# Nanobody swaps against a DUF2845 domain-containing protein

The target is a DUF2845 domain-containing protein: MNLRALLCLPLLLALGNAQASSTLRCNSNLISLDDTTNEVLDKCGEPISRTDLGFKEVVDEYYRRNEVRVEEWVYGPRNGMYQFLRFEGNRLRNIDSKRGN

The starting nanobody, numbered sequentially along its chain: QVQLQESGGGLVQPGGSLRLSCAASGFTIGDKNMSWVRQAPGEGREWVSYIESGTGSIYYARSVKGRFTIARDNVKNTLYLLMDSLKSDDTAVYYCARSDGHIMAPDYFDHWGQGTQVTVSS

Folding the sequences together gives this model.
């Protein structure tokens, strides 16, 4: 039957895995880990969604357990790609890229 | 094949406790970021708790902070949710889910269990 259709299936299965990075280009701007929420807004504009993810447990300098607020912002799609930015205590801690459906 | 199977749900009175289990197969549970997500009748899915691969950093939704504990047993390849001080608002189907990378939004999780019902009623 059609050999070209079989070759396309493996490529589609390889897409959709998230890729972590330490930077993200927003047109002419570059954001990086530890940027504040305001810096990211200024450089990248409004995300398509924001999700309140509650709290992360952290240990302070006196070895006490504390918590910081956690948010996830989503940007995209841009050329089929979505960018997932996690902020902890108002600081960018993670950038994951993932192809949408 | 990746599979997640929840168990341990049931009927409990307010103030009670439950332990949920999620047995994982097809992957090593410590290598992936894992979540508990719940869905009450007529509601959307609500992320509950998350544990990162490796270091095991732990995150809790505002609604369960101080009452629920997530834990991972890499030997049994199992994720747990220890639920204390249960309230009627905690009534839901509880799902174990696997993140793709460090994504925490439930709409983007790549594998889900079938769920286990927790009912808190007076």
């Amino acid at each position: 039957m059609n050999l070209r259709a079989l070759l396309c299936l493996p490529l589609l299965l390889a897409l959709g895995n998230a890729q972590a990075s330490s930077t993200l280009r927003c047109n002419s701007n570059l954001i990086s880990l530890d940027d504040t929420t305001n810096e990211v807004l200024d450089k990248c504009g409004e995300p398509i969604s924001r999700t309140d993810l509650g709290f992360k447990e952290v240990v302070d300098e006196y070895y006490r357990r504390n918590e910081v607020r956690v948010e996830e912002w989503v940007y995209g799609p841009r050329n089929g790609m979505y960018q997932f930015l996690r902020f902890e205590g108002n600081r960018l801690r993670n950038i994951d890229s993932k192809r949408g459906n | 094949q990746v599979q997640l199977q929840e168990s341990g749900g049931g009927l409990v009175q307010p103030g009670g406790s439950l332990r949920l289990s999620c047995a994982a197969s097809g992957f090593t549970i410590g290598d992936k970021n894992m979540s508990w997500v719940r869905q009450a009748p007529g509601e959307g899915r609500e992320w509950v708790s998350y544990i990162e691969s490796g270091t095991g950093s732990i995150y809790y939704a505002r609604s369960v902070k101080g009452r629920f504990t997530i834990a991972r047993d890499n030997v049994k390849n199992t994720l747990y949710l220890l639920m204390d001080s249960l309230k009627s608002d905690d009534t839901a189907v509880y799902y174990c889910a696997r993140s793709d990378g460090h994504i925490m939004a439930p709409d983007y999780f790549d594998h889900w269990g079938q769920g286990t019902q927790v009912t808190v009623s007076s």

Every structure and binding outcome here is a computational prediction, with nothing measured.

## E52->F

Binder E52, in CDR2, forms a salt bridge with target R86 and sits near the like-charged E88. For predicted binding, E52->F is harmful. The variant can't be placed reliably on the target, so poor room for the ring is only a guess.

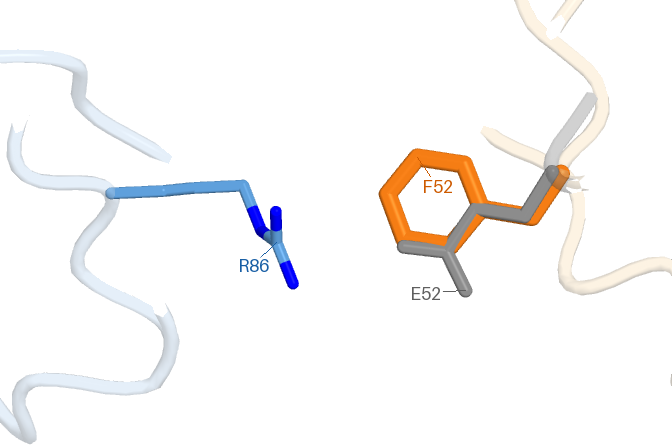
E52->F, with the old side chain in gray, the new one in orange and target R86 in blue. In every panel, a dashed line is a polar contact in that particular model; the description keeps to bonds found in a majority of the models.

## Y59->E + H102->Y

Y59 in CDR2 rests against target K56, V70, R86 and E88, hydrogen-bonding to the last. H102 in CDR3 contacts target N94 and makes a backbone hydrogen bond to D96. Computed affinity following Y59->E + H102->Y turns out far lower. No trustworthy pose emerges, but trading a ring for an acid beside target E88 could both cost packing and add repulsion.

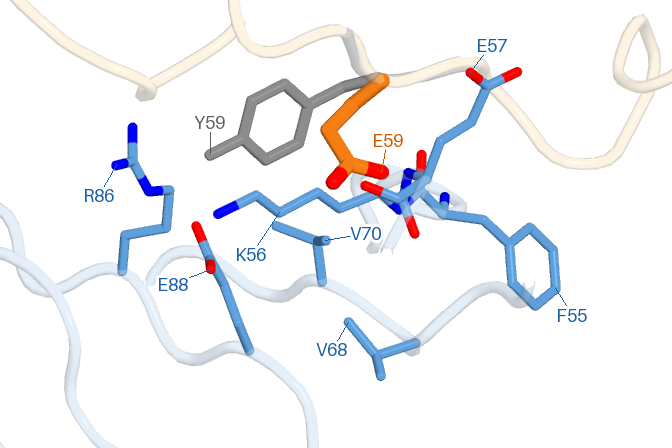
Y59->E laid onto the earlier pose, near target K56, V70, R86 and E88.

## I58->Y + Y59->D

Binder I58 pairs backbone to backbone with target E57, while Y59 covers the patch around target V70. With I58->Y + Y59->D included, the binder is expected to fall far below the running best. Its placement is uncertain. An acid at 59 is again suspect, though the bulkier 58 may contribute.

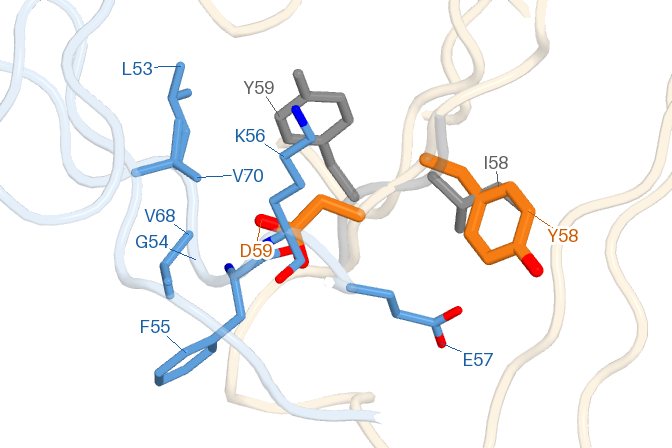
I58->Y + Y59->D laid onto the earlier pose, near target F55, K56, E57 and V70.

## D100->F

Let's talk about D100->F, in CDR3. The aspartate touches target N17 and A18, hydrogen-bonds to the A18 backbone and forms a salt bridge with K98. The swap hardly changes predicted binding. Phenylalanine meets the same residues without the polar bonds, and binder Y108 trades its backbone hydrogen bond to target K98 for packing. The charge at 100 looks dispensable.

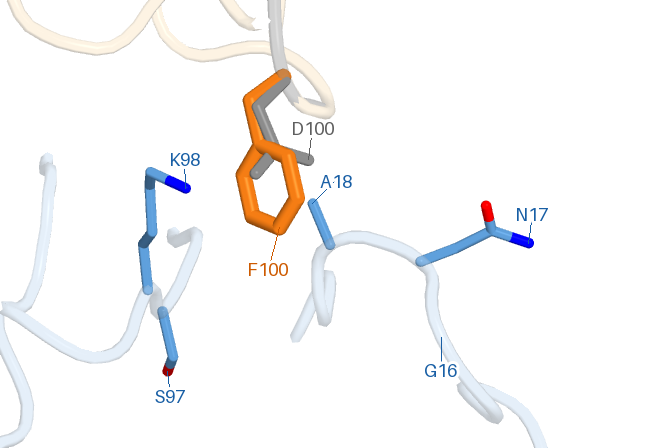
D100->F beside target N17, A18 and K98.

## S57->G + Y108->T

S57 in CDR2 only grazes target K56, whereas Y108 in CDR3 lies against target F84 and makes a backbone hydrogen bond to K98. For modelled binding, S57->G + Y108->T is detrimental. A looser CDR2 or reduced cover over F84 might be responsible, but there is no dependable pose to check.

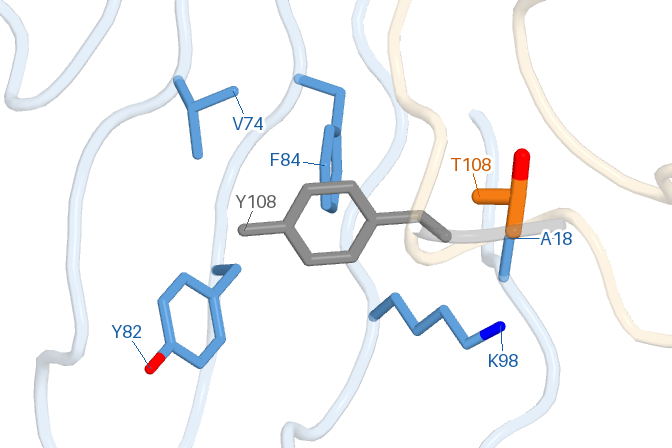
Y108->T laid onto the earlier pose, near target Y82, F84 and K98.

## I103->M

I103 in CDR3 nestles against target F84, D96 and K98. Predicted affinity following I103->M comes out about the same. Methionine keeps F84 and D96 and reaches A18 instead of K98, while binder A105 and Y108 lose their backbone hydrogen bonds to the target. A different hydrophobic shape seems to serve about equally well.

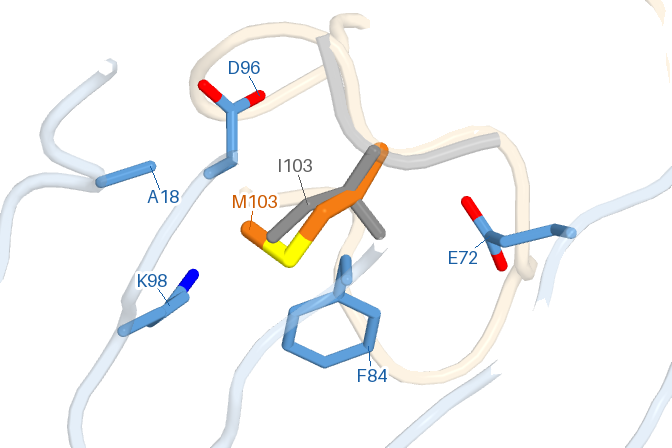
I103->M among target A18, F84, D96 and K98.

## D100->E + Y108->W

Binder D100 contacts target N17, A18 and K98, and Y108 leans on target F84. With D100->E + Y108->W, the binder is predicted to track the running best closely. W108 spreads over target Y82, F84, K98 and G100. E100 keeps the K98 salt bridge but leaves N17 and A18, and binder Y59 stops packing against target E88, so gains and losses may cancel.

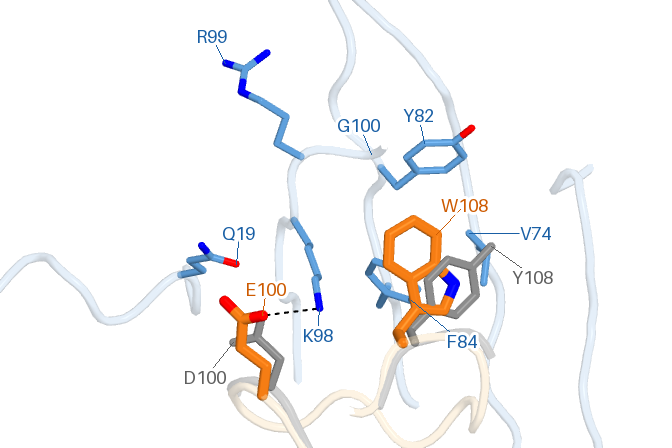
D100->E + Y108->W with target Y82, F84, K98 and G100.

## I58->L

Consider I58->L, at the CDR2 position whose backbone pairs with target E57. It helps predicted binding, and this design replaces the start as the running best. Leucine makes the same backbone hydrogen bond and nothing new, so the contacts don't explain the gain.

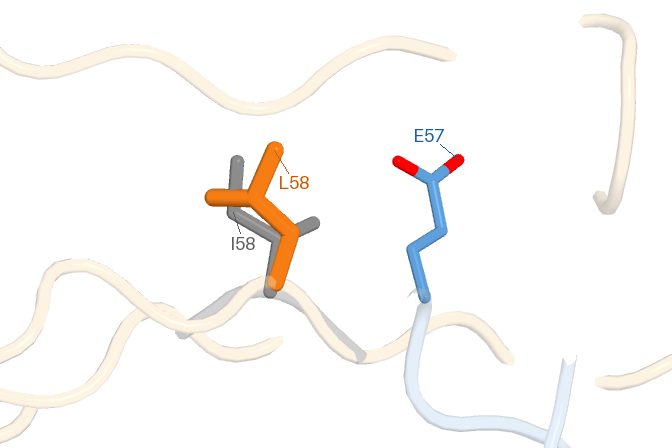
I58->L beside target E57, with the old binder laid onto the new pose.

## Y59->Q + H111->I

Binder Y59 now sits against target K56, V70 and E88, while H111 in CDR3 has no lasting target contact. For computed binding, Y59->Q + H111->I is harmful. Glutamine retains K56 and V70 and hydrogen-bonds to target R86 and the L53 backbone. However, it loses E88, binder E52 loses its salt bridge, and binder Y60 comes off target E57. The new polar bonds may be poor compensation for the ring.

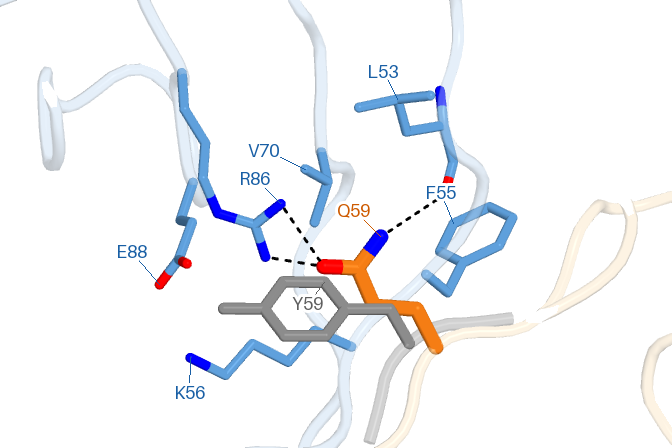
Y59->Q among target L53, K56, V70, R86 and E88.

## D100->E + A105->L

Binder D100 engages target N17, A18 and K98, and A105 in CDR3 offers only a backbone hydrogen bond to target E72. Predicted affinity following D100->E + A105->L turns out far higher, and both swaps join the running best.

E100 reproduces the aspartate's contacts. L105 gives up the backbone bond but fits against target T51, L53, E72 and F84. Binder M104 also gains target R86, while Y108 loses its backbone bond to target K98. Leucine covering a partly hydrophobic strand surface that alanine is too short to reach is a plausible reason, although neither swap is tested alone.

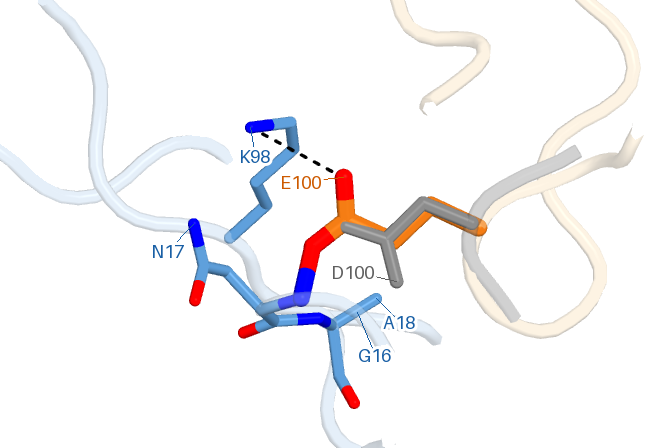
D100->E beside target N17, A18 and K98.

## S99->G + G101->N

In CDR3, S99 has no steady partner on the target, and G101 just brushes target A18 and D96. As long as S99->G + G101->N is included, the binder is expected to stay level with the running best. N101 settles on A18 and binder H102 gains a backbone bond to target R86, but binder E100 loses its hold on A18 and its packing against K98. Contact seems merely redistributed.

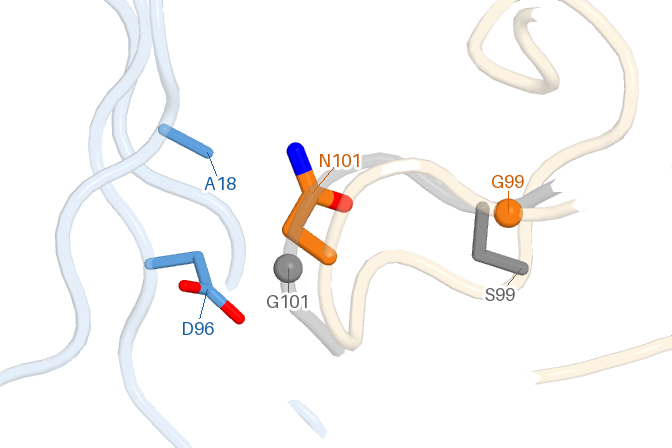
S99->G + G101->N with target A18 and D96.

## K32->L + H102->T

Take K32->L + H102->T. K32 in CDR1 makes no consistent target contact, while H102 touches target N94 and bonds through its backbone to D96. The pair leaves modelled binding essentially unchanged. Threonine preserves both interactions and adds a hydrogen bond to D96, although binder I103 slips off that residue. The histidine ring appears optional.

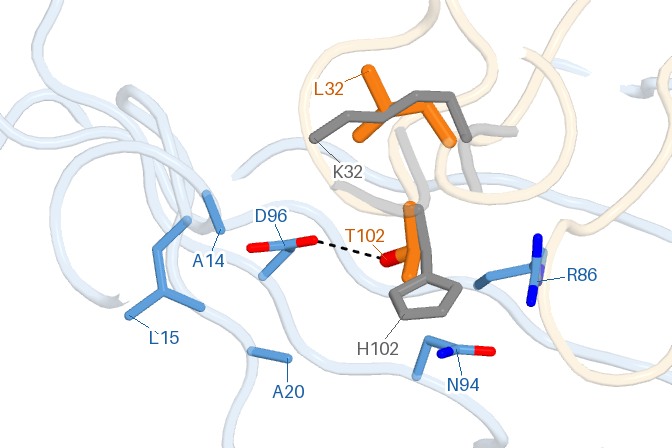
K32->L + H102->T with target L15, R86, N94 and D96.

## K32->M

This design changes only binder K32, which has no stable hold on the target. For predicted binding, K32->M is inconsequential. Methionine finds no regular partner either, as you would expect of a position outside the working interface.

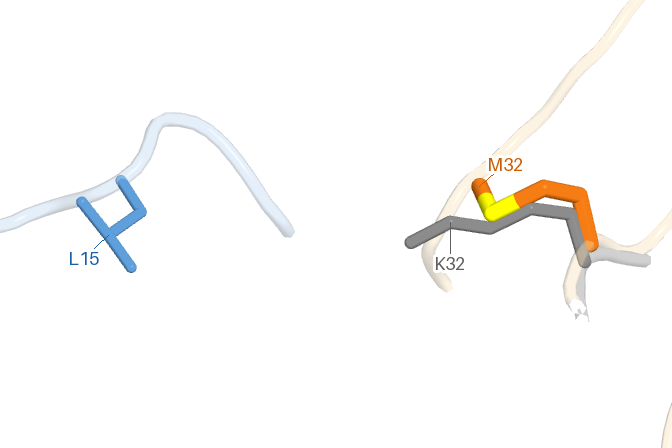
K32->M with target L15.

## T55->D + Y108->W

T55 in CDR2 has no persistent target contact, and binder Y108 currently rests on target F84 and K98. Computed affinity following T55->D + Y108->W turns out higher, so both carry forward into the running best.

Tryptophan extends the contact to target Y82 and G100, binder H102 gains a hydrogen bond to target D96, and D55 stays unengaged. The broader ring may help, but it brings no net gain in the earlier pairing with D100->E, so the background or D55 could matter too.

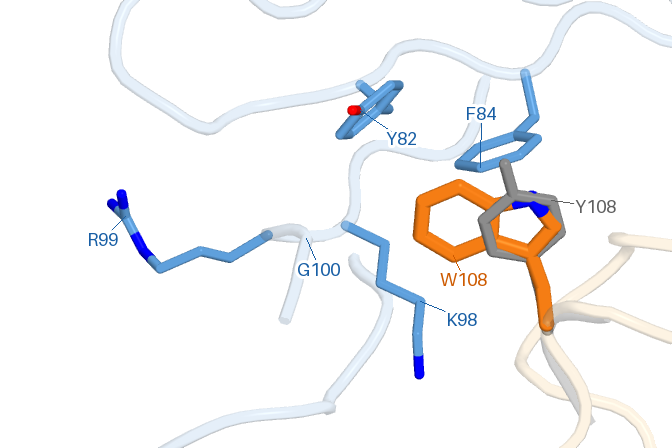
Y108->W against target Y82, F84, K98 and G100.

## S57->D + Y59->Q

Binder S57 skims target K56, while Y59 covers target K56, V70, R86 and E88 and hydrogen-bonds to the latter two. With S57->D + Y59->Q, the binder is predicted to underperform the running best by a wide margin. D57 forms a salt bridge with K56, but Q59 loses E88 and the packing against R86. As in the other Q59 design, binder E52 loses its salt bridge. A new charge pair apparently can't make up for disturbing this patch.

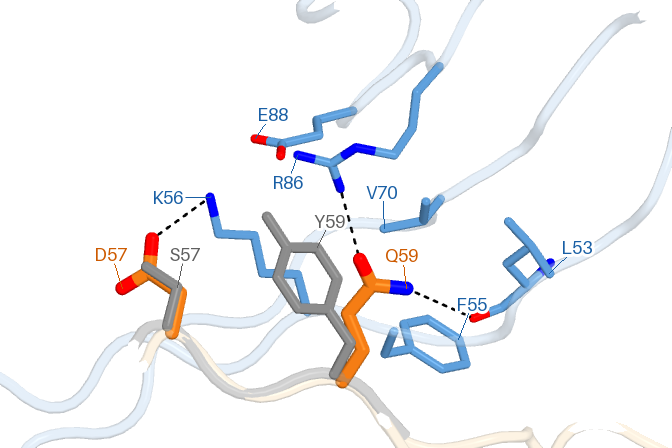
S57->D + Y59->Q among target K56, V70, R86 and E88.

## E100->D + G101->K

Let's look at E100->D + G101->K. Binder E100 bonds to target K98 and the A18 backbone, and G101 scarcely reaches target A18 and D96. The swaps make little difference to predicted binding. D100 keeps only the salt bridge, and K101 lies against D96 without forming one. Binder W108 gains a backbone bond while Y59 and H102 shed contacts, which may even things out.

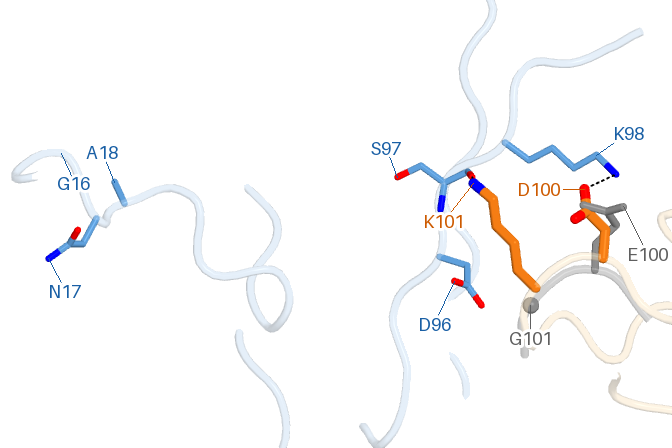
E100->D + G101->K near target A18, D96 and K98.

## E52->F + L105->H

Binder E52 pairs with target R86, and L105 covers target T51, L53, E72 and F84. For modelled binding, E52->F + L105->H is severely harmful. F52 touches R86 without a salt bridge. H105 loses all of leucine's packing and, like alanine, makes just a backbone bond to E72. That suggests 105 needs a sizeable hydrophobic side chain, though E52->F is unfavorable alone and probably shares the blame.

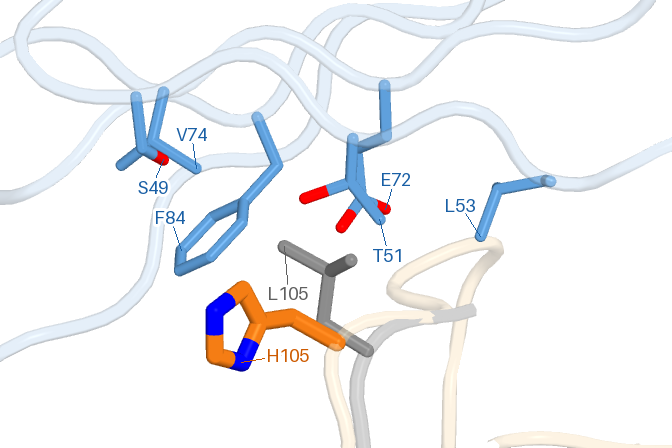
L105->H facing target T51, L53, E72 and F84.

## E100->Q + W108->Q

Binder E100 holds target A18 and K98, and W108 spans target Y82, F84, K98 and G100. Predicted affinity following E100->Q + W108->Q is roughly unchanged. Q100 still touches K98, while Q108 keeps F84 and hydrogen-bonds to K98. That bond may offset the smaller footprint, so an aromatic ring at 108 doesn't seem required.

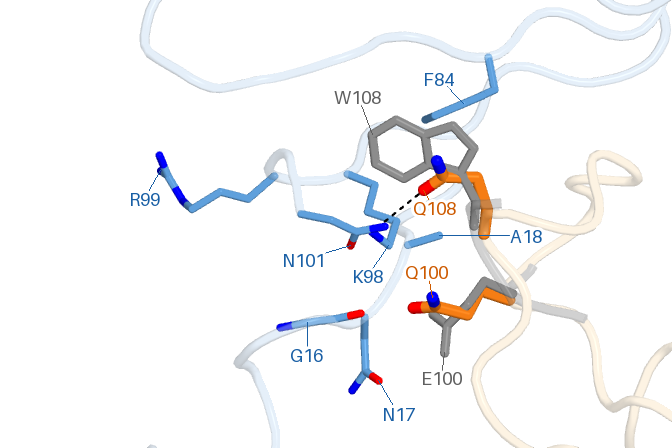
E100->Q + W108->Q with target A18, F84 and K98.

## E52->D + Y59->M

Binder E52 and Y59 both bond to target R86, with the tyrosine also contacting target K56, V70 and E88. With E52->D + Y59->M included, the binder is expected to keep pace with the running best. The shorter acid hardly reaches R86, and methionine lies along K56, V70 and R86 without hydrogen bonds. This suggests that nonpolar packing at 59 matters more than either the tyrosine's hydrogen bonds or the neighboring salt bridge.

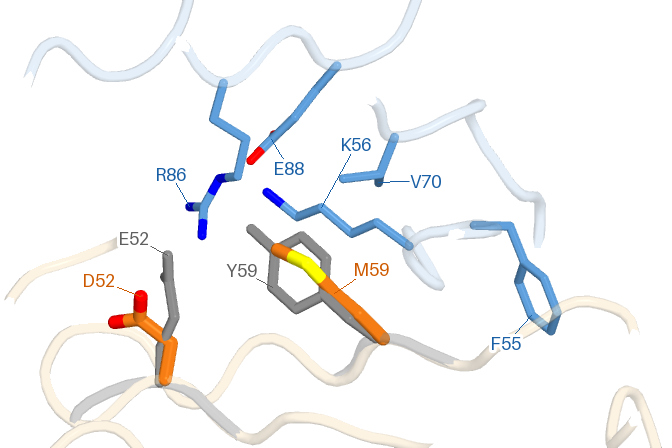
E52->D + Y59->M among target K56, V70, R86 and E88.

## The overall best and what the target wants

The top-ranked design carries T55->D + I58->L + D100->E + A105->L + Y108->W. It is predicted to bind far better than the start, and its interface is modelled with confidence.

Its sequence: QVQLQESGGGLVQPGGSLRLSCAASGFTIGDKNMSWVRQAPGEGREWVSYIESGDGSLYYARSVKGRFTIARDNVKNTLYLLMDSLKSDDTAVYYCARSEGHIMLPDWFDHWGQGTQVTVSS

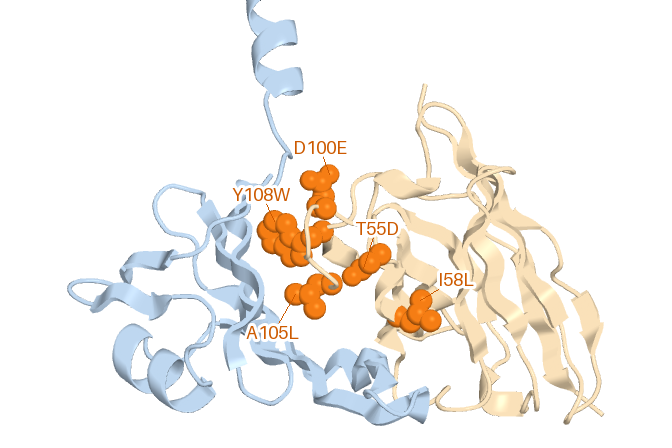
The whole final complex, with the target in pale blue, the binder in pale orange and side chains that differ from the start as orange spheres.

The predictions favor hydrophobic cover of the target's strands. In CDR3, that means leucine at 105 over target T51, L53, E72 and F84, alongside binder M104 and isoleucine or methionine at 103. Tryptophan at 108 extends the cover to target Y82, though a design with glutamine there does about as well. In CDR2, they favor leucine at 58 and a large, mostly nonpolar side chain at 59 over target K56, V70 and R86: tyrosine, or methionine as tested with E52->D.

The best design also retains the backbone pairing of binder 58 and 60 with target E57 and F55. Framework W47 rests on target L53, and framework R62 and K65 form salt bridges with target D52 and E67, though no swap tests these framework positions. Binder positions 32 and 99 to 102 look permissive.

The predictions argue against phenylalanine at binder 52 and, on the evidence of paired swaps, against acids or glutamine at 59, alanine or histidine at 105, and S57->G + Y108->T. They favor preserving the packing at 59 and 105 over trading it for extra hydrogen bonds or salt bridges.